Reading a Nanobody Interface: Mutants Against a Bacterial RNase P Protein

The target is the ribonuclease P protein component from a member of the Patescibacteria group. In bacteria, this small protein assists a catalytic RNA that trims precursor tRNAs.

Target sequence: MLAKNNRLRLKKEYDQVFKKGQRYSSPFFNLVIHHLVDSKNRFGIIISTNISKKATVRNLLKRRIRAIIKKHLSEFKDGFDIVIIAKISSVLLSYSELEQELVSLFYKSHILKNKE

The binder is a nanobody, a single antibody domain that grips mostly through three loops, CDR1, CDR2 and CDR3. Residues are numbered sequentially along each chain.

Starting design: QVKLEESGGGLVQAGRSLRLSCAASEHTGILDYMGWFRQAPGKERESVAVISYDGSSISYADSVKGRFTISRDNAKKTLYLQMNSLKPEDTAVYYCAATESYPRGISSWGQGTQVTVSS

Predicted complex (target, then binder):
């Protein structure tokens, strides 16, 4: 339920993010962010078959990214649709390295709450 | 835990070639992915090239496409990077990386080898 409410599900929703969203990049991910009024944050994760044809590899990477999002969920500002696009280099990161790189990219994209 | 040792770095004139090698040892599983990263002074580490165990997935940074070729010899447990038409902006420390994806995706990095391209 809660995790379902925080997921982009429909092609139309993804298409709106790609059409209207601001883009950010790192060596490991592309990030596309669309600001919406009066909504919970929704996340989409794209792991292309160009990264791996093995579903087990893609599912592991997706599961790790979801776990990182869930861990940091309270740290996000509200009202964003967020698409995370993995680059193949991300398969070489440990879980802790993956977390560091994602959180850094979230910070650079201005979707994290301000620190004191 | 896998141990990675890079070799083949050095000083080379622009337009020339180098071949980097990375020997893997002390791993218990298949190295599902291996890759090359590089870091120039004052810059973030960037991905150069990545290759899957069977070679079915290969990726290059746009800046090196057509000039660099990644390959691996699974029998020798060695990763290679053939670097042709080298440019001064290719100057960096080059790191080998590998991941044993199953069951937990354990990642390891080498200590790096310096590549310096003079104009």
């Amino acid at each position: 339920m809660l995790a379902k409410n925080n997921r982009l599900r429909l092609k139309k929703e993804y298409d709106q993010v790609f059409k209207k969203g601001q883009r950010y990049s790192s060596p490991f991910f592309n990030l596309v962010i669309h600001h919406l009024v009066d909504s919970k944050n929704r996340f989409g994760i794209i792991i292309s078959t160009n990264i791996s044809k093995k579903a087990t590899v893609r599912n592991l990477l997706k599961r790790r990214i979801r776990a990182i999002i869930k861990k940091h969920l309270s740290e996000f500002k509200d009202g964003f649709d967020i698409v995370i696009i993995a680059k193949i280099s991300s398969v070489l990161l440990s879980y802790s390295e993956l977390e560091q790189e994602l959180v850094s990219l979230f910070y650079k994209s201005h979707i994290l709450k301000n620190k004191e | 835990q896998v141990k990675l040792e890079e070799s083949g770095g050095g000083l080379v004139q622009a337009g020339r070639s180098l071949r980097l090698s990375c020997a893997a040892s002390e791993h218990t599983g298949i190295l599902d992915y291996m890759g090359w990263f590089r870091q120039a002074p004052g810059k973030e580490r960037e991905s150069v090239a990545v290759i899957s165990y069977d070679g079915s997935s290969i990726s290059y940074a746009d800046s090196v496409k057509g000039r660099f070729t990644i390959s691996r010899d699974n029998a020798k447990k060695t990763l290679y990077l053939q670097m042709n038409s080298l440019k001064p902006e290719d100057t960096a420390v080059y790191y080998c990386a590998a991941t044993e994806s199953y069951p937990r995706g354990i990642s390891s990095w080498g200590q790096g080898t310096q590549v310096t391209v003079s104009s």

The starting design sits on a largely greasy patch of the target formed by Phe28, Ile88, Val91 and Leu92, with polar and charged residues around it. In CDR1, Tyr33 packs against the target's Ile88 and Val91 and hydrogen-bonds to the backbone of Ile51. In CDR2, Val50 packs on Ile88, Ser89 and Leu92, while Ser59 leans on Ile88. In CDR3, Thr99 and Ser107 hydrogen-bond to the target's backbone around Val91 to Leu93, and the backbones of Arg104 and Gly105 reach Arg64. From the framework, Phe37 packs on Phe28 and Leu92, and Trp109 hydrogen-bonds to Glu97. Structures and outcomes alike are computed: each effect reflects how a structure prediction model judges the interface, and no experiment has confirmed it.

The first mutant combines tyrosine 53 to arginine in CDR2 with threonine 99 to arginine in CDR3. Tyr53 has no steady contact with the target; Thr99 hydrogen-bonds to the backbone of the target's Val91. How would you describe the impact of the pair on binding?

Result: Negligible, most likely. The best design so far is still the starting one. Arg53 also finds no steady partner, and Arg99 keeps the hydrogen bond to Val91's backbone. With the contacts unchanged, a flat prediction is unsurprising.

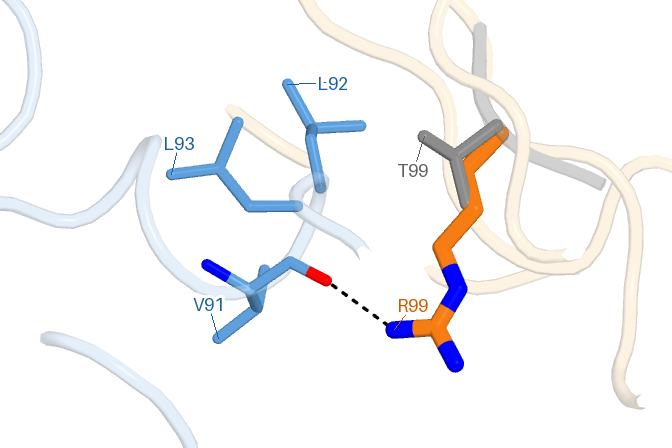
Threonine 99 to arginine near the target's Val91, Leu92 and Leu93, with the old side chain gray, the new one orange and the target's residues blue. These views use one predicted model apiece and draw its polar contacts as dashes; the text counts only contacts that most of the models share.

Next, tyrosine 33 to glutamate in CDR1 joins serine 101 to glutamine in CDR3. Tyr33 packs on the target's Ile88 and Val91 and bonds to Ile51's backbone; Ser101 touches nothing steadily. Tell me what this pair does to affinity for the target.

Result: It lowers it, by a large predicted margin, and the best design so far stays as it was. The model cannot place this mutant reliably, so no new contacts can be read. A likely factor is glutamate's negative charge, which suits a greasy surface poorly, though the two mutations were not separated.

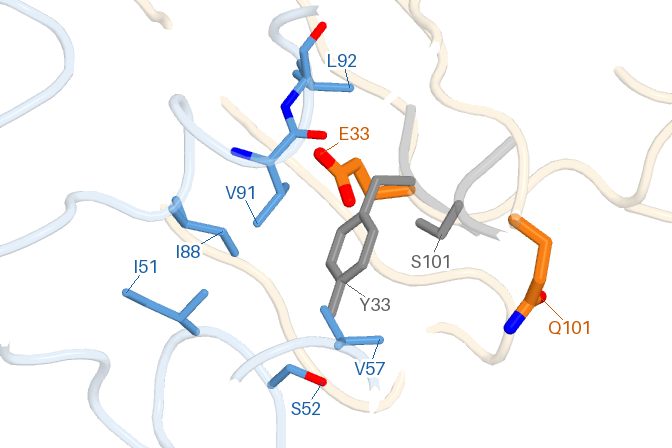
Tyrosine 33 to glutamate and serine 101 to glutamine, with the target's Ile51, Ser52, Val57, Ile88, Val91 and Leu92.

Now take serine 57 to aspartate in CDR2 with tyrosine 102 to glycine in CDR3. Ser57 only grazes the target's Asn50, Ile51 and Ile88, and Tyr102 has no steady contact. Does this pair leave the binder's affinity intact?

Result: No, affinity is predicted to increase, and this mutant becomes the best design so far. The pose shifts. Asp57 hydrogen-bonds to the target's Ser52 and to Lys53's backbone, and packs on Ser52 and Lys54; Ser56 also bonds to Lys54. In exchange, the hydrogen bonds from Tyr33, Thr99 and Trp109 are lost. A negative side chain beside two lysines is a plausible source of the gain, but Gly102, which touches nothing steadily, arrived with it.

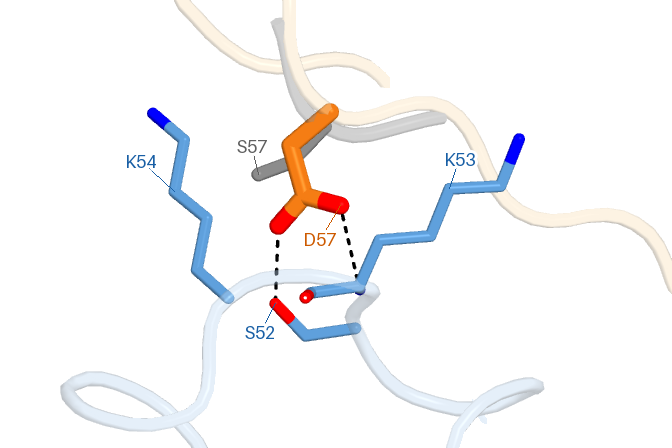
Serine 57 to aspartate, with the target's Ser52, Lys53 and Lys54.

This mutant carries one mutation, aspartate 57 to glutamate, which keeps the charge and lengthens the side chain. Asp57 holds the contacts with Ser52, Lys53 and Lys54 just described. Is it a good idea or a bad idea for binding?

Result: Bad idea; binding is predicted to drop sharply, and Asp57 stays. The model gives no trustworthy placement for Glu57. Since the charge is the same, charge alone cannot explain Asp57's success; the extra length probably fits this spot poorly.

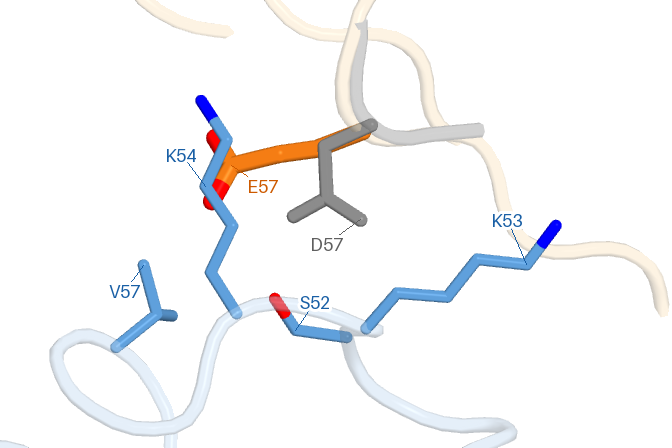
Aspartate 57 to glutamate, with the target's Ser52, Lys53, Lys54 and Val57.

Two CDR3 residues shrink next: threonine 99 to alanine and proline 103 to glycine. Thr99 now hydrogen-bonds to the backbone of the target's Leu92, and Pro103 has no steady contact. Does the pair improve binding to the target?

Result: Yes, by prediction, and both mutations are carried forward. Ala99 packs on Leu92 in place of the hydrogen bond, and Gly103 just brushes Ser94. Phe37 and Val50 each lose a packing contact, so the contacts do not explain the gain, and neither mutation can claim it.

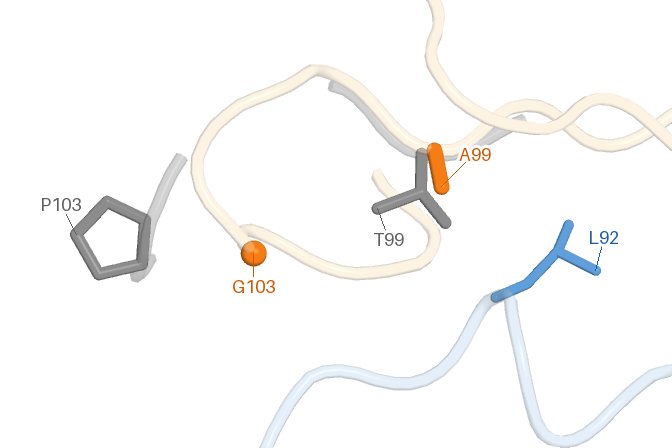
Threonine 99 to alanine and proline 103 to glycine, with the target's Leu92.

Both mutations here restore earlier residues: aspartate 57 to serine and glycine 103 to proline. Asp57 has its contacts with Ser52, Lys53 and Lys54, and Gly103 only its light touch on Ser94. Does the pair confer improved recognition of the target?

Result: No, recognition is predicted to worsen, and by a lot; the best design so far is unchanged. The pose shifts again. Ser57 bonds to Asn50's backbone, Pro103 touches nothing steadily, and Ser56 loses Lys54. Tyr33 regains Ile51's backbone and adds Ser52 and Ile88, evidently without making up the difference. Losing the negative charge near the lysines may contribute.

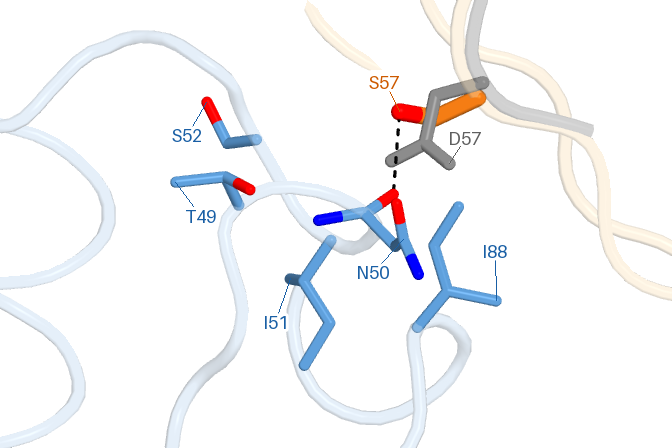
Aspartate 57 to serine, with the target's Thr49, Asn50, Ile51, Ser52 and Ile88.

The next mutant has tyrosine 33 to arginine and aspartate 57 to threonine. In the best design so far, Tyr33 packs on the target's Val91 and Leu92, while Asp57 holds the Ser52 to Lys54 stretch. How would you describe the impact on binding?

Result: Strongly negative, most likely, so neither mutation is kept. No dependable pose emerges. Arginine brings charge to a greasy contact and threonine removes it beside the lysines; either could hurt, and the mutant cannot say which matters more.

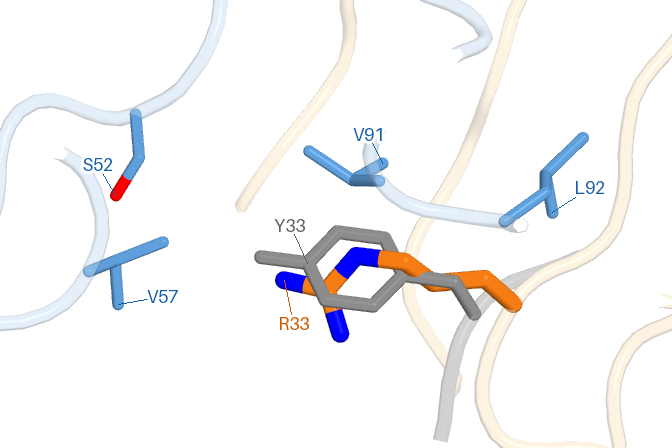
Tyrosine 33 to arginine, with the target's Ser52, Val57, Val91 and Leu92.

Isoleucine 106 to phenylalanine, in CDR3, stands alone. Ile106 packs on the target's Phe28 and Leu92, and its backbone hydrogen-bonds to Glu97. Tell me what this does to affinity for the target.

Result: It leaves it essentially unchanged, by prediction, and Ile106 stays. Phe106 packs on Phe28 and Leu93 and keeps the backbone bond to Glu97, but the salt bridge from the binder's Glu44 to the target's Lys108 disappears, as does Val50's contact with Leu92. One greasy side chain seems able to stand in for another here.

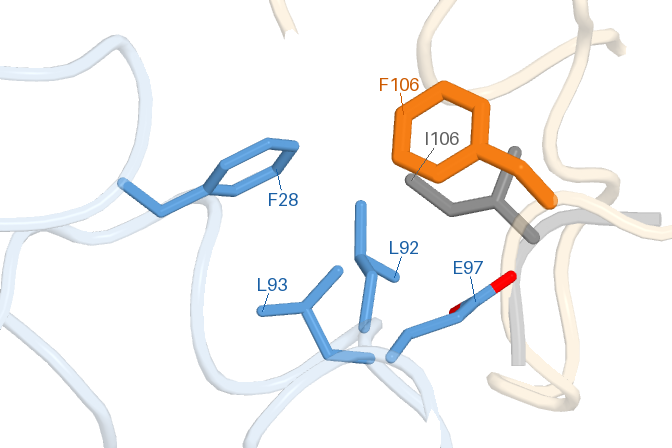
Isoleucine 106 to phenylalanine, with the target's Phe28, Leu92, Leu93 and Glu97.

Glycine 35 to aspartate in CDR1 comes with serine 59 to glycine in CDR2. Gly35 lightly touches the target's Leu92; Ser59 hydrogen-bonds to the backbones of Asn50 and Ile51 and packs on Ile88. Does the binder's affinity stay intact?

Result: No, affinity is predicted to drop heavily, and the best design so far stands. The pose cannot be trusted. A charge facing Leu92 and the loss of Ser59's side chain are both reasonable suspects.

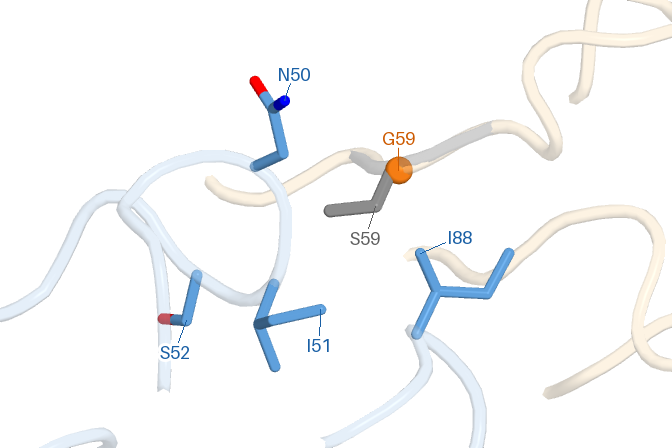
Serine 59 to glycine, with the target's Asn50, Ile51, Ser52 and Ile88.

Consider aspartate 57 to tyrosine with arginine 104 to aspartate in CDR3. Asp57 keeps its contacts with Ser52, Lys53 and Lys54; Arg104 now makes only slight contact with Ser94. Good idea or bad idea?

Result: Bad idea; predicted binding falls far, and both mutations are dropped. Again the model settles on no reliable pose. Tyrosine is bulky and lacks aspartate's charge, which may suit this spot badly, but the change at 104 clouds the reading.

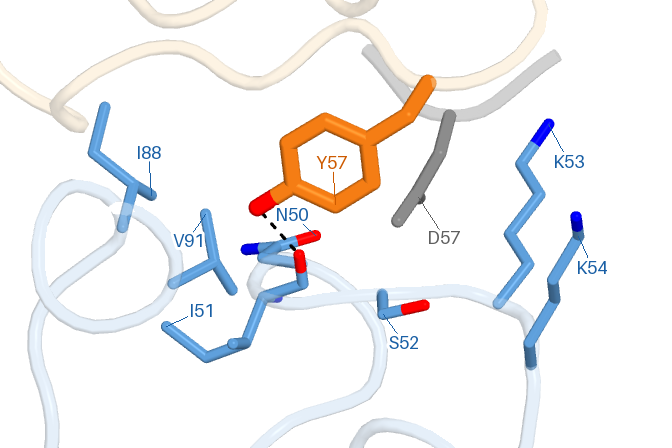
Aspartate 57 to tyrosine, with the target's Asn50, Ile51, Ser52, Lys53, Lys54, Ile88 and Val91.

Two CDR2 mutations follow: valine 50 to isoleucine and serine 56 to alanine. Val50 packs on the target's Ile88 and Leu92, and Ser56 hydrogen-bonds to Lys54. Does the pair improve binding?

Result: No, it is predicted to make binding worse, plainly though not drastically, so Val50 and Ser56 remain. Ile50 keeps Leu92 but loses Ile88, and Ala56 merely grazes Lys53. Alanine cannot replace serine's side-chain hydrogen bond, a likely part of the cost.

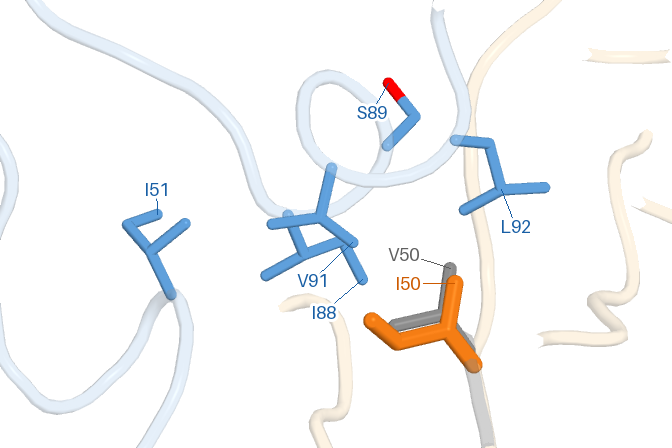
Valine 50 to isoleucine, with the target's Ile51, Ile88, Ser89, Val91 and Leu92.

In CDR3, alanine 99 to isoleucine is paired with glycine 102 to arginine. Ala99 packs on the target's Leu92; Gly102 has no steady contact. Does this confer improved recognition?

Result: No; recognition is predicted to be about the same, and the best design so far is kept. Ile99 spreads over Leu92, Leu93 and Ser94, Phe37 and Val50 gain packing, and Arg102 still touches nothing steadily. The added contacts bring no predicted benefit, and they do not show why.

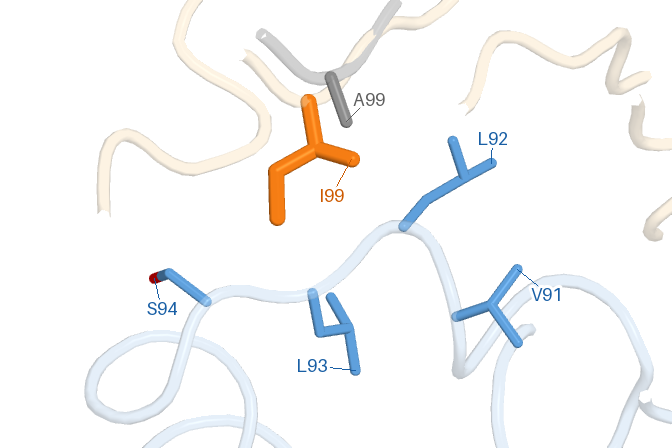
Alanine 99 to isoleucine, with the target's Val91, Leu92, Leu93 and Ser94.

Now aspartate 57 to serine returns, this time with isoleucine 106 to lysine. Asp57 holds Ser52, Lys53 and Lys54; Ile106 packs on Phe28 and Leu92, with its backbone bonded to Glu97. How would you describe the impact on binding?

Result: Strongly negative, most likely; neither is carried forward. The pose shifts, Ser57 bonds to Asn50's backbone, and Lys106 loses every steady contact. A charged lysine is a poor match for Phe28 and Leu92, although the loss of Asp57 may weigh just as much.

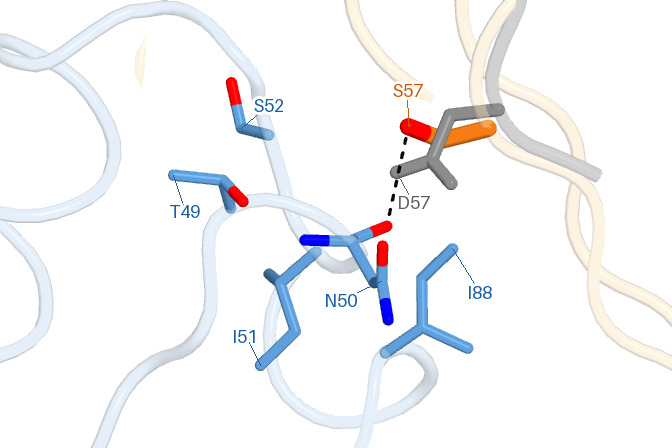
Aspartate 57 to serine, with the target's Thr49, Asn50, Ile51, Ser52 and Ile88.

Serine 107 to glycine, in CDR3, is tested alone. In the best design so far, Ser107 no longer has a steady contact with the target. What does the mutation do to affinity?

Result: It raises it, by prediction, and Gly107 joins the best design so far. The backbone of Gly107 hydrogen-bonds to the target's Glu97, and Phe37 packs on Leu92. Having no side chain may let the loop settle closer to Glu97.

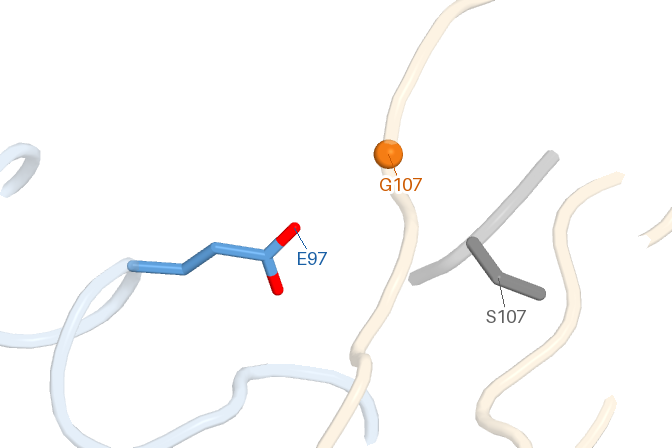
Serine 107 to glycine, with the target's Glu97.

Glycine 35 to alanine in CDR1 is combined with glycine 103 to aspartate in CDR3. Gly35 grazes the target's Leu92, and Gly103 grazes Ser94. Does affinity stay as it was?

Result: No, affinity is predicted to increase, and both mutations are kept. Asp103 forms a salt bridge with Arg64, packs on Ser94 and hydrogen-bonds to Tyr95's backbone; Ala35 packs on Leu92, while Phe37 lets Leu92 go. Opposite charges meeting at Arg64 offer a likely reason, but the share owed to Ala35 is unknown.

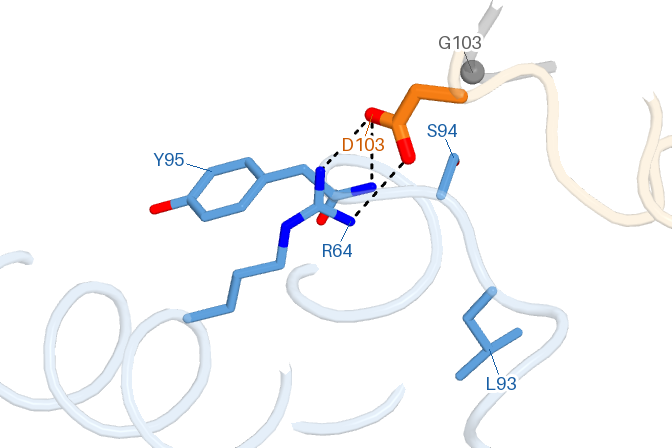
Glycine 103 to aspartate, with the target's Arg64, Leu93, Ser94 and Tyr95.

Finally, alanine 35 to histidine is paired with isoleucine 106 to valine. Ala35 packs on Leu92; Ile106 packs on Phe28 and Leu92, and its backbone bonds to Glu97. Good idea or bad idea for binding?

Result: Bad idea; binding is predicted to drop steeply, and the best design so far holds. His35 packs on Phe28 and Leu92 and bonds to Ser89, but the whole pose is different and Val106 only skims Val91. Histidine may be too large for the space alanine occupies, though the shared change at 106 leaves that open.

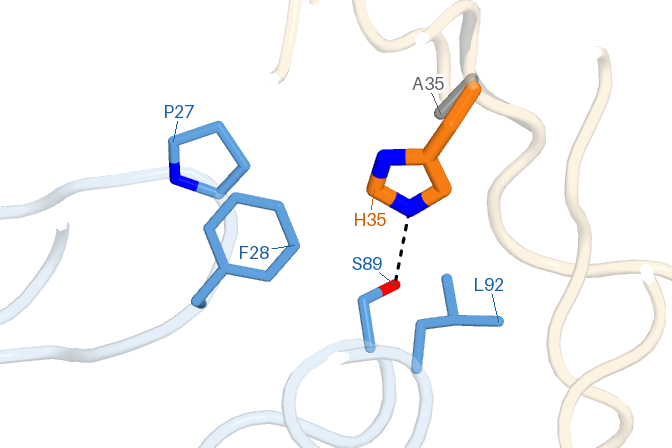
Alanine 35 to histidine, with the target's Pro27, Phe28, Ser89 and Leu92.

The overall best is therefore the mutant that introduced Ala35 and Asp103, on top of Asp57, Ala99, Gly102 and Gly107. It is predicted to bind far better than the starting design, with a confidently modelled interface.

Final design: QVKLEESGGGLVQAGRSLRLSCAASEHTGILDYMAWFRQAPGKERESVAVISYDGSDISYADSVKGRFTISRDNAKKTLYLQMNSLKPEDTAVYYCAAAESGDRGIGSWGQGTQVTVSS

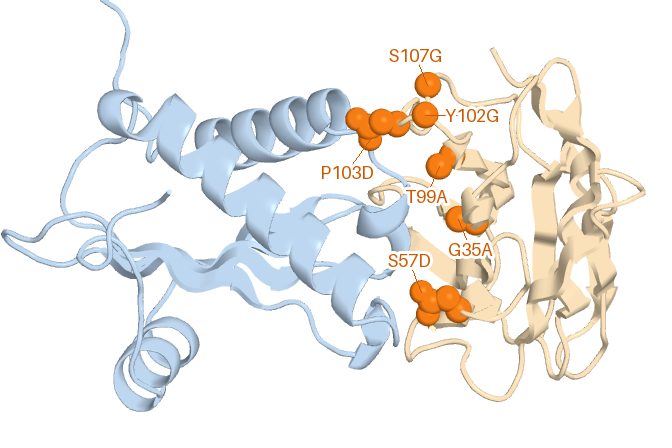
The whole final complex, with the target pale blue, the binder pale orange and the side chains that differ from the start shown as orange spheres.

What does this target want from a binder? The predictions favor greasy or aromatic side chains over its central patch: Tyr33 against Val91 and Leu92, Val50 against Ile88 and Leu92, and Ile106 against Phe28 and Leu92. Phenylalanine is tolerated at 106, whereas charged residues at 33 and 106 appear only in mutants that fare far worse, always with a second mutation.

Around the patch, they favor short, negative side chains. Aspartate at 57 suits Ser52, Lys53 and Lys54, and every replacement tried there fares far worse; glutamate, tested alone, shows that length matters as well as charge. Aspartate at 103 looks promising beside Arg64, with its share of the gain unproven. Ser56 and Ser59 add polar contacts that seem worth keeping.

Small residues suit the tighter spots: glycine at 107, on its own evidence, and probably alanine at 35, where aspartate and histidine both accompany large losses. Position 99 accepts several sizes, and 102 makes no steady contact. The things to avoid, on these predictions, are charge against the greasy patch, a longer or neutral side chain at 57, and the assumption that more contacts always mean better binding.